# Fitting a nanobody to a helical DUF47 protein

The surface this nanobody covers is mostly helix, with a little loop, and it mixes valines and other greasy side chains with polar and acidic ones. It belongs to a DUF47 family protein from a Chlorobiaceae bacterium.

Target: MRANDLIKTIGNVIVEVDVIRSSLGRNTSDRVHLDNVRDELDTCQRKIVRSFIDENTEDFKKHAAALKEVDKELCRTIDDMKKLTETLANLDRFVSAVGKIVALIV

Starting nanobody: EVQLVESGGGLVQPGGSLRLSCAASGGTLSSRLVGWFRQAPGKEREFVAAIRPSSGNTAYADSVKGRFTISADNSKNTAYLQMNSLKPEDTAVYYCAKFVGFSDIDWGQGTLVTVSS

In silico complex, binder last:
Amino acid sequence: MRANDLIKTIGNVIVEVDVIRSSLGRNTSDRVHLDNVRDELDTCQRKIVRSFIDENTEDFKKHAAALKEVDKELCRTIDDMKKLTETLANLDRFVSAVGKIVALIV
Amino acid sequence: EVQLVESGGGLVQPGGSLRLSCAASGGTLSSRLVGWFRQAPGKEREFVAAIRPSSGNTAYADSVKGRFTISADNSKNTAYLQMNSLKPEDTAVYYCAKFVGFSDIDWGQGTLVTVSS
């Protein structure tokens, strides 16, 4: 996974989050959770766009592989609102994995 | 592999309306998000609207809220974008998108919308 691919993936996950949160009332805990996820992802994306990440380090390769595994689990649950709790947990893992990649910015 | 064909673009005056269609073949639209993106000359492709056909849930870019409506007709395997109150700023090539994964989107060929007096 390259940094440009990561930027696009984050953007697409934000669209998915926007679709889910549009169906939830603003005062619900699930909506607040999604709003926070959206804000974190937007912040991370902006940092990656403005920066350089060395894609050849072992740390980058490790965190990119972890992100790929989280993408798979997120994709499995995100279309099913009956699995919203699991989707929120997977979104938290996605944010965490992206944050570890952002931490590699010099 | 899903193939997406857009239609309905054209030249329209400010304040006018157009309805874009995105017909799918080789697979169904209803399994994942379907959306519209647009690209104006010299600009990056930007999100316009998305729908999850199984639930009917939608999201819109702020710049089009209240003017554009996305819908899907699962029996016709087609998504639509109703564009009302068009402005010159809406001039762009409009692309239908079907989300396959988060880094993997099936794109249509695009349809040009020109809003000019």

All structures and effects on binding described here come from computer prediction, not from experiments. Each candidate is built on the baseline, the best design so far, and compared with it. Substitutions are always in the nanobody, and numbering runs sequentially along each chain instead of following an antibody scheme.

## 1. What does T58→A + I105→T do?

In CDR2, T58 makes a backbone hydrogen bond to target S22, while I105 in CDR3 only grazes target N12. The calculation favors this candidate, which becomes the baseline. A58 keeps the backbone bond, and T105 now hydrogen-bonds to N12. Giving that amide a polar partner may explain the gain, though the substitutions arrive together.

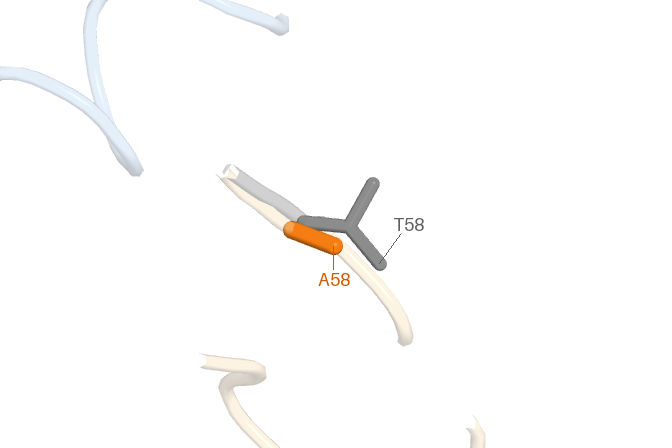
T58→A, with the old side chain gray and the new one orange; target residues, blue in close-ups, are too distant to appear here. Each close-up shows one of several predicted models, with close polar atoms joined by dashes; the text follows the consensus of the predictions, so the two can differ.

## 2. How does R52→H + A59→I fare?

R52 in CDR2 forms salt bridges with target E16 and D79, and A59 rests against target D18 and V19. The pair is strongly disfavored. H52 hydrogen-bonds to both acids and I59 keeps alanine's partners, but the nanobody's bond from A58 to target S22 disappears. Mostly neutral histidine probably suits the acids less well, and the bulkier I59 may displace the neighboring backbone.

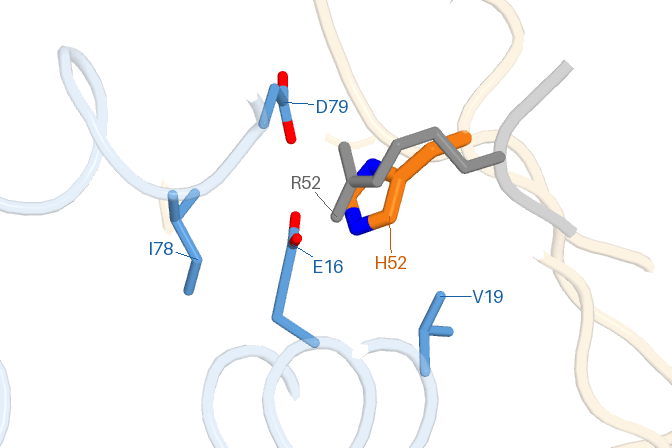
R52→H beside target E16, V19, I78 and D79.

## 3. What comes of A58→T + F102→L?

A58 bonds through its backbone to target S22. F102 in CDR3 does likewise to target N12, and nestles among target V13, E16, D71, L74, C75 and I78. The calculation is about indifferent, so the baseline stays. Both backbone bonds survive, while L102 gives up E16 and I78. An aromatic ring at 102 appears dispensable.

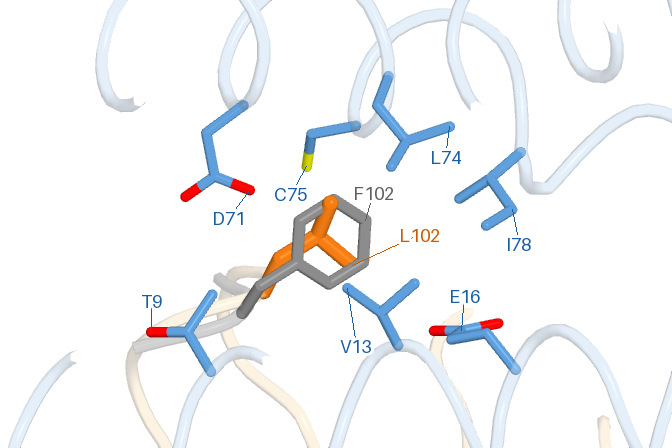
F102→L among target V13, E16, D71, L74, C75 and I78.

## 4. What happens with S31→E + R32→F?

In CDR1, S31 brushes target D79, and R32 forms salt bridges with target E16 and D79. This candidate is disfavored. Neither new residue holds a steady contact, and the nanobody's R52 loses its bridge to D79. Removing a positive charge while adding a negative one likely makes a poor match for this acidic patch.

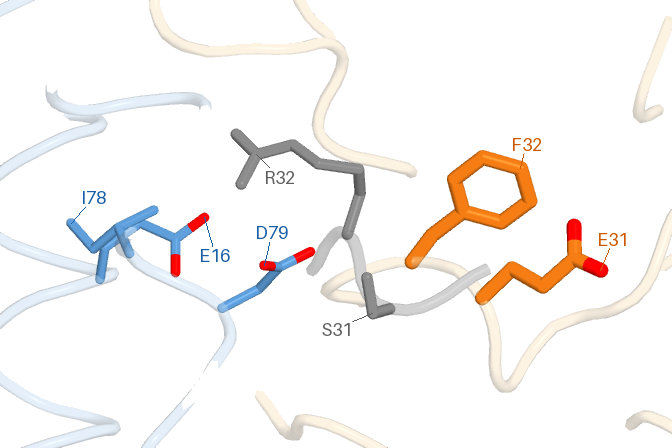
S31→E + R32→F near target E16, I78 and D79.

## 5. What does G101→L change?

G101 in CDR3 lies just within reach of target N12 and C75. The calculation strongly disfavors leucine here. L101 packs against target D71 and C75, but its neighbor F102 loses the backbone bond to N12 and trades target V13 and E16 for M1 and T9. Glycine's small size or flexibility seems to let the loop settle into place.

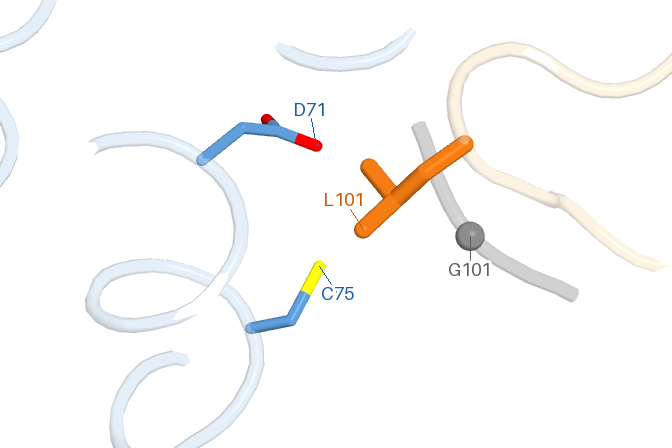
G101→L with target D71 and C75.

## 6. Where does S31→T + F102→Y lead?

S31 skims target D79, while F102 sits between the target helices bearing V13 and L74. The result is disfavored. T31 remains peripheral, and Y102 exchanges all of phenylalanine's contacts for target K72. The added hydroxyl may not fit the original site, although the tyrosine is not tested alone.

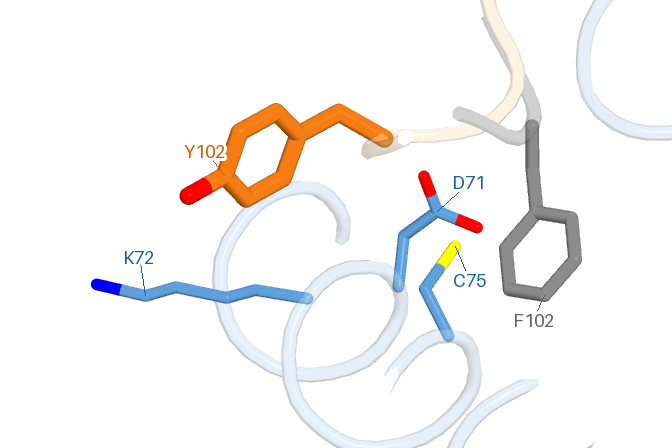
F102→Y near target D71, K72 and C75, with the old nanobody laid onto the new pose.

## 7. What about N57→D + A59→G?

N57 in CDR2 lightly touches target V19, S22 and S23, and A59 leans on target D18 and V19. The calculation disfavors the combination. D57 stays marginal, and G59 hardly reaches the surface. The cost could come from losing alanine's methyl group, loosening the backbone or bringing another acid toward the target.

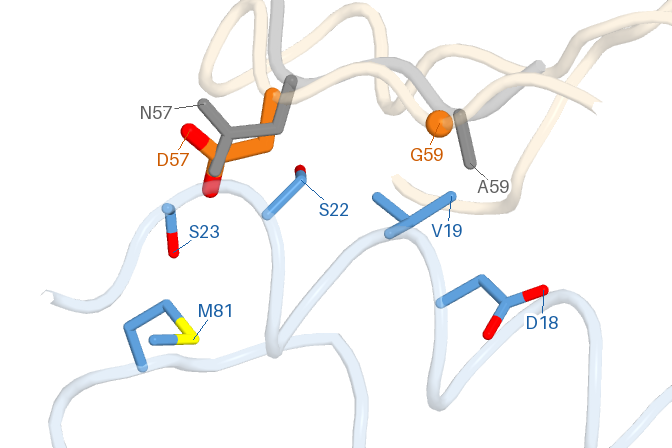
N57→D + A59→G with target D18, V19, S22, S23 and M81.

## 8. How does L33→F + F102→I compare?

L33 in CDR1 covers target V15, E16 and V19, and F102 spans the patch from target V13 to I78. This candidate is strongly disfavored. The prediction yields no reliable placement for the nanobody, so contacts cannot explain the result. Crowding by the ring at 33 or the branched side chain at 102 is only a guess.

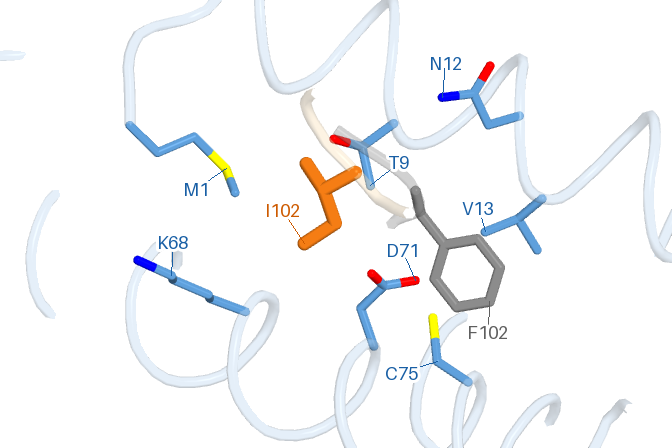
F102→I with target residues including N12, V13, D71 and C75.

## 9. What follows from F102→N?

F102 lies against the target's hydrophobic V13, L74, C75 and I78, as well as its acidic E16 and D71. Asparagine is favored by the calculation and joins the baseline.

N102 keeps the backbone bond to target N12, still packs against V13, D71 and C75, and adds a hydrogen bond to D71, as does the nanobody's S103. Elsewhere in the nanobody, R32 swaps its salt bridges for a bond to the backbone of C75, and R52 loses its bridge to target D79. Satisfying D71, which neither a phenylalanine nor a leucine side chain can do, plausibly outweighs the losses.

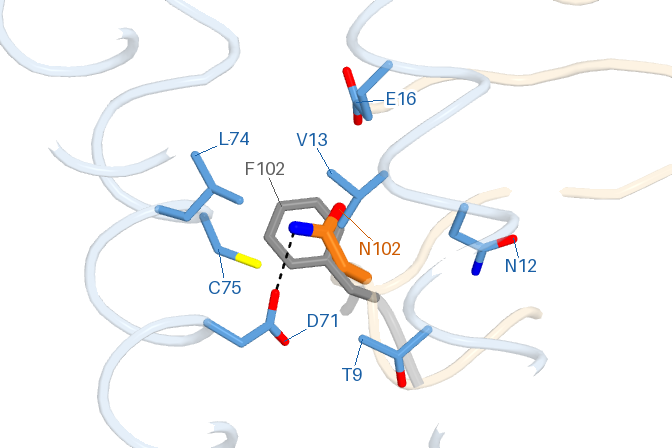
F102→N among target N12, V13, E16, D71, L74 and C75.

## 10. What is the effect of F99→A + S103→V?

In CDR3, F99 lies across target N12, V15 and E16, and S103 hydrogen-bonds to target D71. The calculation strongly disfavors the pair. No dependable arrangement of the complex emerges, leaving no new contacts to read. Losing a broad packing surface and a hydroxyl together may remove too much support.

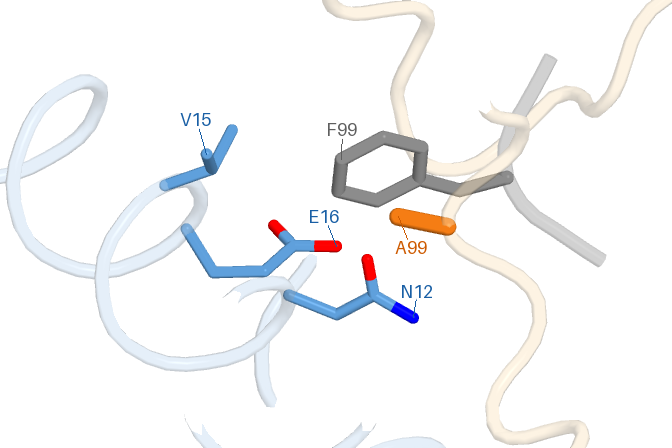
F99→A facing target N12, V15 and E16.

## 11. How does R52→Y + T105→L turn out?

R52 forms a salt bridge with target E16 and rests on target D79, while T105 hydrogen-bonds to target N12. These substitutions are heavily disfavored. Y52 hydrogen-bonds to E16 and touches target V19 and D79, whereas L105 merely packs against N12. The nanobody's S103 also lets go of target D71. Packing seems a poor replacement for the lost charge and hydrogen bonds.

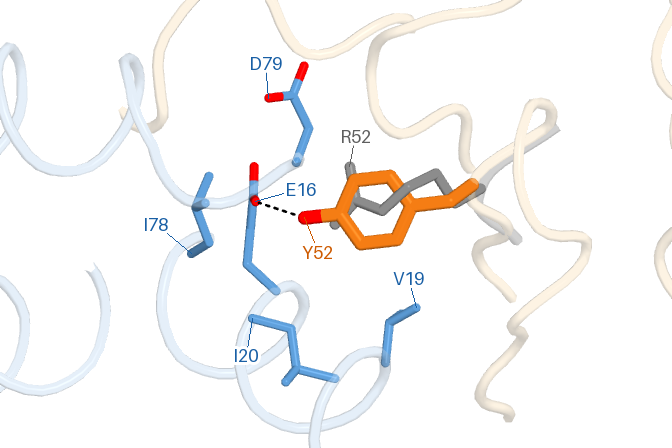
R52→Y beside target E16, V19, I20, I78 and D79.

## 12. What does R52→K + F99→W bring?

Both old residues meet target E16, R52 through a salt bridge and F99 through packing that extends to target N12 and V15. The candidate is disfavored. K52 pairs with target D79 instead, and W99 keeps the packing while adding a bond to the backbone of N12. The nanobody's R32 regains its salt bridges, but its bond to target C75 goes, as does the one from S103 to target D71. These mixed changes offer no clear explanation.

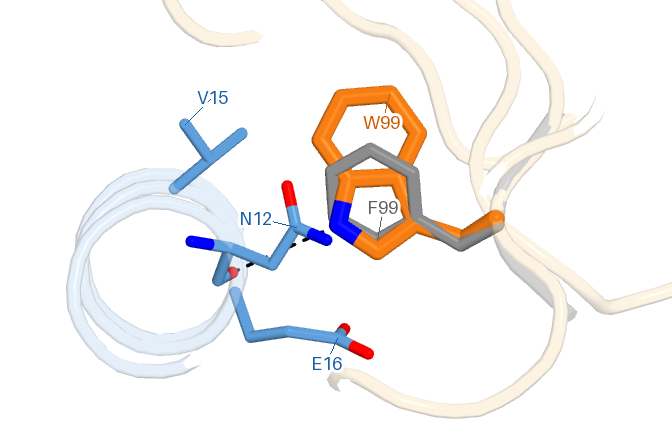
F99→W against target N12, V15 and E16.

## 13. What happens with A58→N?

A58 holds target S22 through a backbone hydrogen bond. The calculation shows no real preference, and alanine stays. N58 makes the same bond, while the nanobody's S103 shifts from target D71 to T9. A backbone contact would explain why alanine, threonine and asparagine all seem acceptable here.

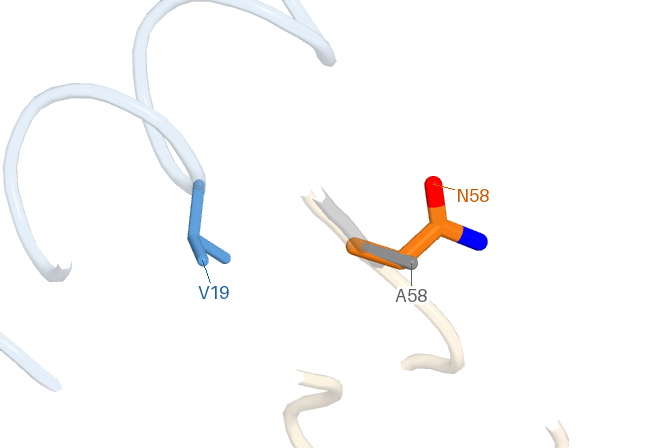
A58→N near target V19.

## 14. How does S31→K + F99→R fare?

In the current baseline, S31 hydrogen-bonds to target D79, and F99 covers target N12, V15 and E16. The pair is strongly disfavored. K31 only packs against D79. R99 gains a salt bridge to E16 and a bond to the backbone of N12, but leaves V15. Extra positive charge apparently cannot make up for the lost hydrophobic cover and serine hydrogen bond.

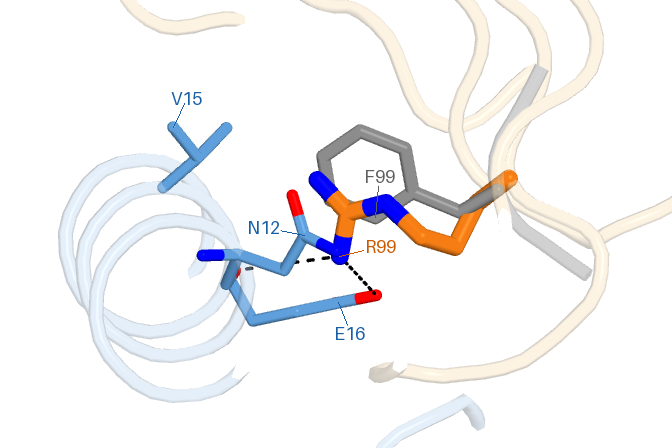
F99→R with target N12, V15 and E16.

## 15. What comes of R32→L + N57→L?

R32 hydrogen-bonds to the backbone of target C75, and N57 makes glancing contact with target V19 and S23. The calculation disfavors this candidate by a wide margin. Its position on the target is too uncertain for contacts to be interpreted. Losing arginine is a reasonable suspect, since the candidate carrying R32→F also suffers, but neither isolates it.

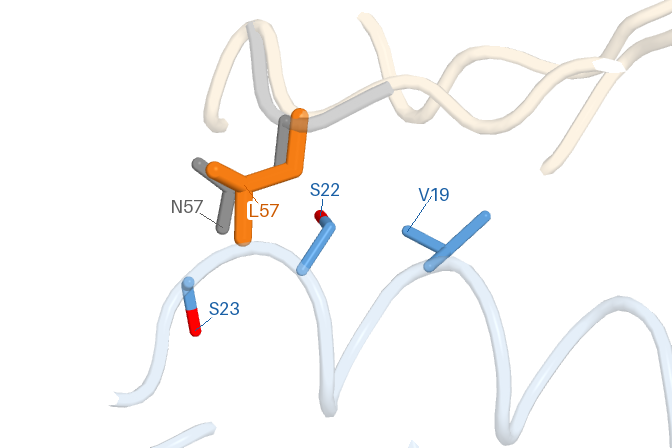
N57→L near target V19, S22 and S23.

## 16. What does L33→I + S103→T do?

L33 sits on target V15, E16 and V19, and S103 hydrogen-bonds to target D71. Favored by the calculation, this pair is carried forward. I33 keeps E16 and V19, and T103 packs against target M1 and D71. The nanobody's R52 now reaches target I78, while its N102 gains packing on target N12 and E16 and leaves C75. Small changes in shape may improve the overall fit, though neither substitution can be credited alone.

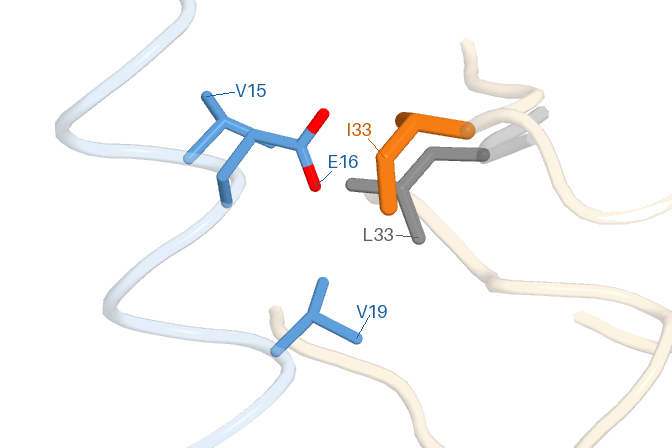
L33→I over target V15, E16 and V19.

## 17. Where does G101→S + N102→L lead?

G101 brushes target D71 and C75. N102 hydrogen-bonds to target N12 and D71 and also packs against target V13 and E16. The calculation disfavors the change. S101 makes little contact, and L102 reaches target L74 and C75 but forfeits the bonds to D71, while neighboring T103 loses its packing. This fits a preference for a polar partner at D71, although replacing glycine may also contribute.

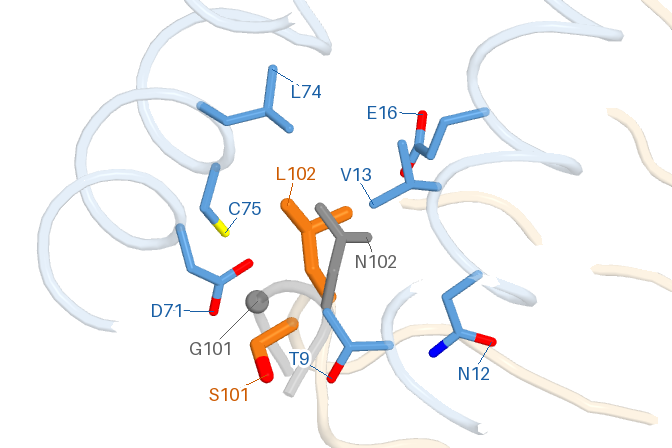
G101→S + N102→L among target N12, V13, E16, D71, L74 and C75.

## The resulting design and its lessons

The best design overall is candidate 16, which carries L33→I + T58→A + F102→N + S103→T + I105→T. The calculation strongly favors it over the starting nanobody and predicts its interface with confidence.

Final nanobody: EVQLVESGGGLVQPGGSLRLSCAASGGTLSSRIVGWFRQAPGKEREFVAAIRPSSGNAAYADSVKGRFTISADNSKNTAYLQMNSLKPEDTAVYYCAKFVGNTDTDWGQGTLVTVSS

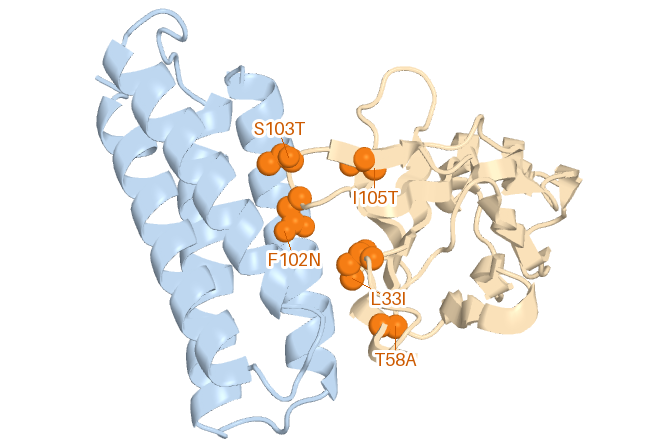
The final complex, with the target pale blue, the nanobody pale orange and side chains that differ from the start as orange spheres.

In CDR3, the predictions favor compact polar side chains: asparagine at 102 to bond with target D71, threonine at 103 to pack beside it, and threonine at 105 to bond with target N12. They also favor keeping glycine at 101 and phenylalanine at 99, where the ring covers target V15. The evidence is most direct for 101 and 102, since the other positions change only in pairs.

In CDR1 and CDR2, the favored pattern is arginine at 52 against target E16, arginine at 32 beside target C75, and serine at 31 bonding to target D79. Isoleucine at 33 and alanine at 59 cover target V19, and the framework's F47, never varied, rests on target V15. Position 58 works through its backbone and tolerates several side chains.

The predictions argue against leucine at 101 and against combinations that replace either arginine or F99, change the size of A59, or put tyrosine or isoleucine at 102. A new contact or an extra salt bridge is no assurance of better predicted binding on this surface, especially when it disturbs the contacts next door.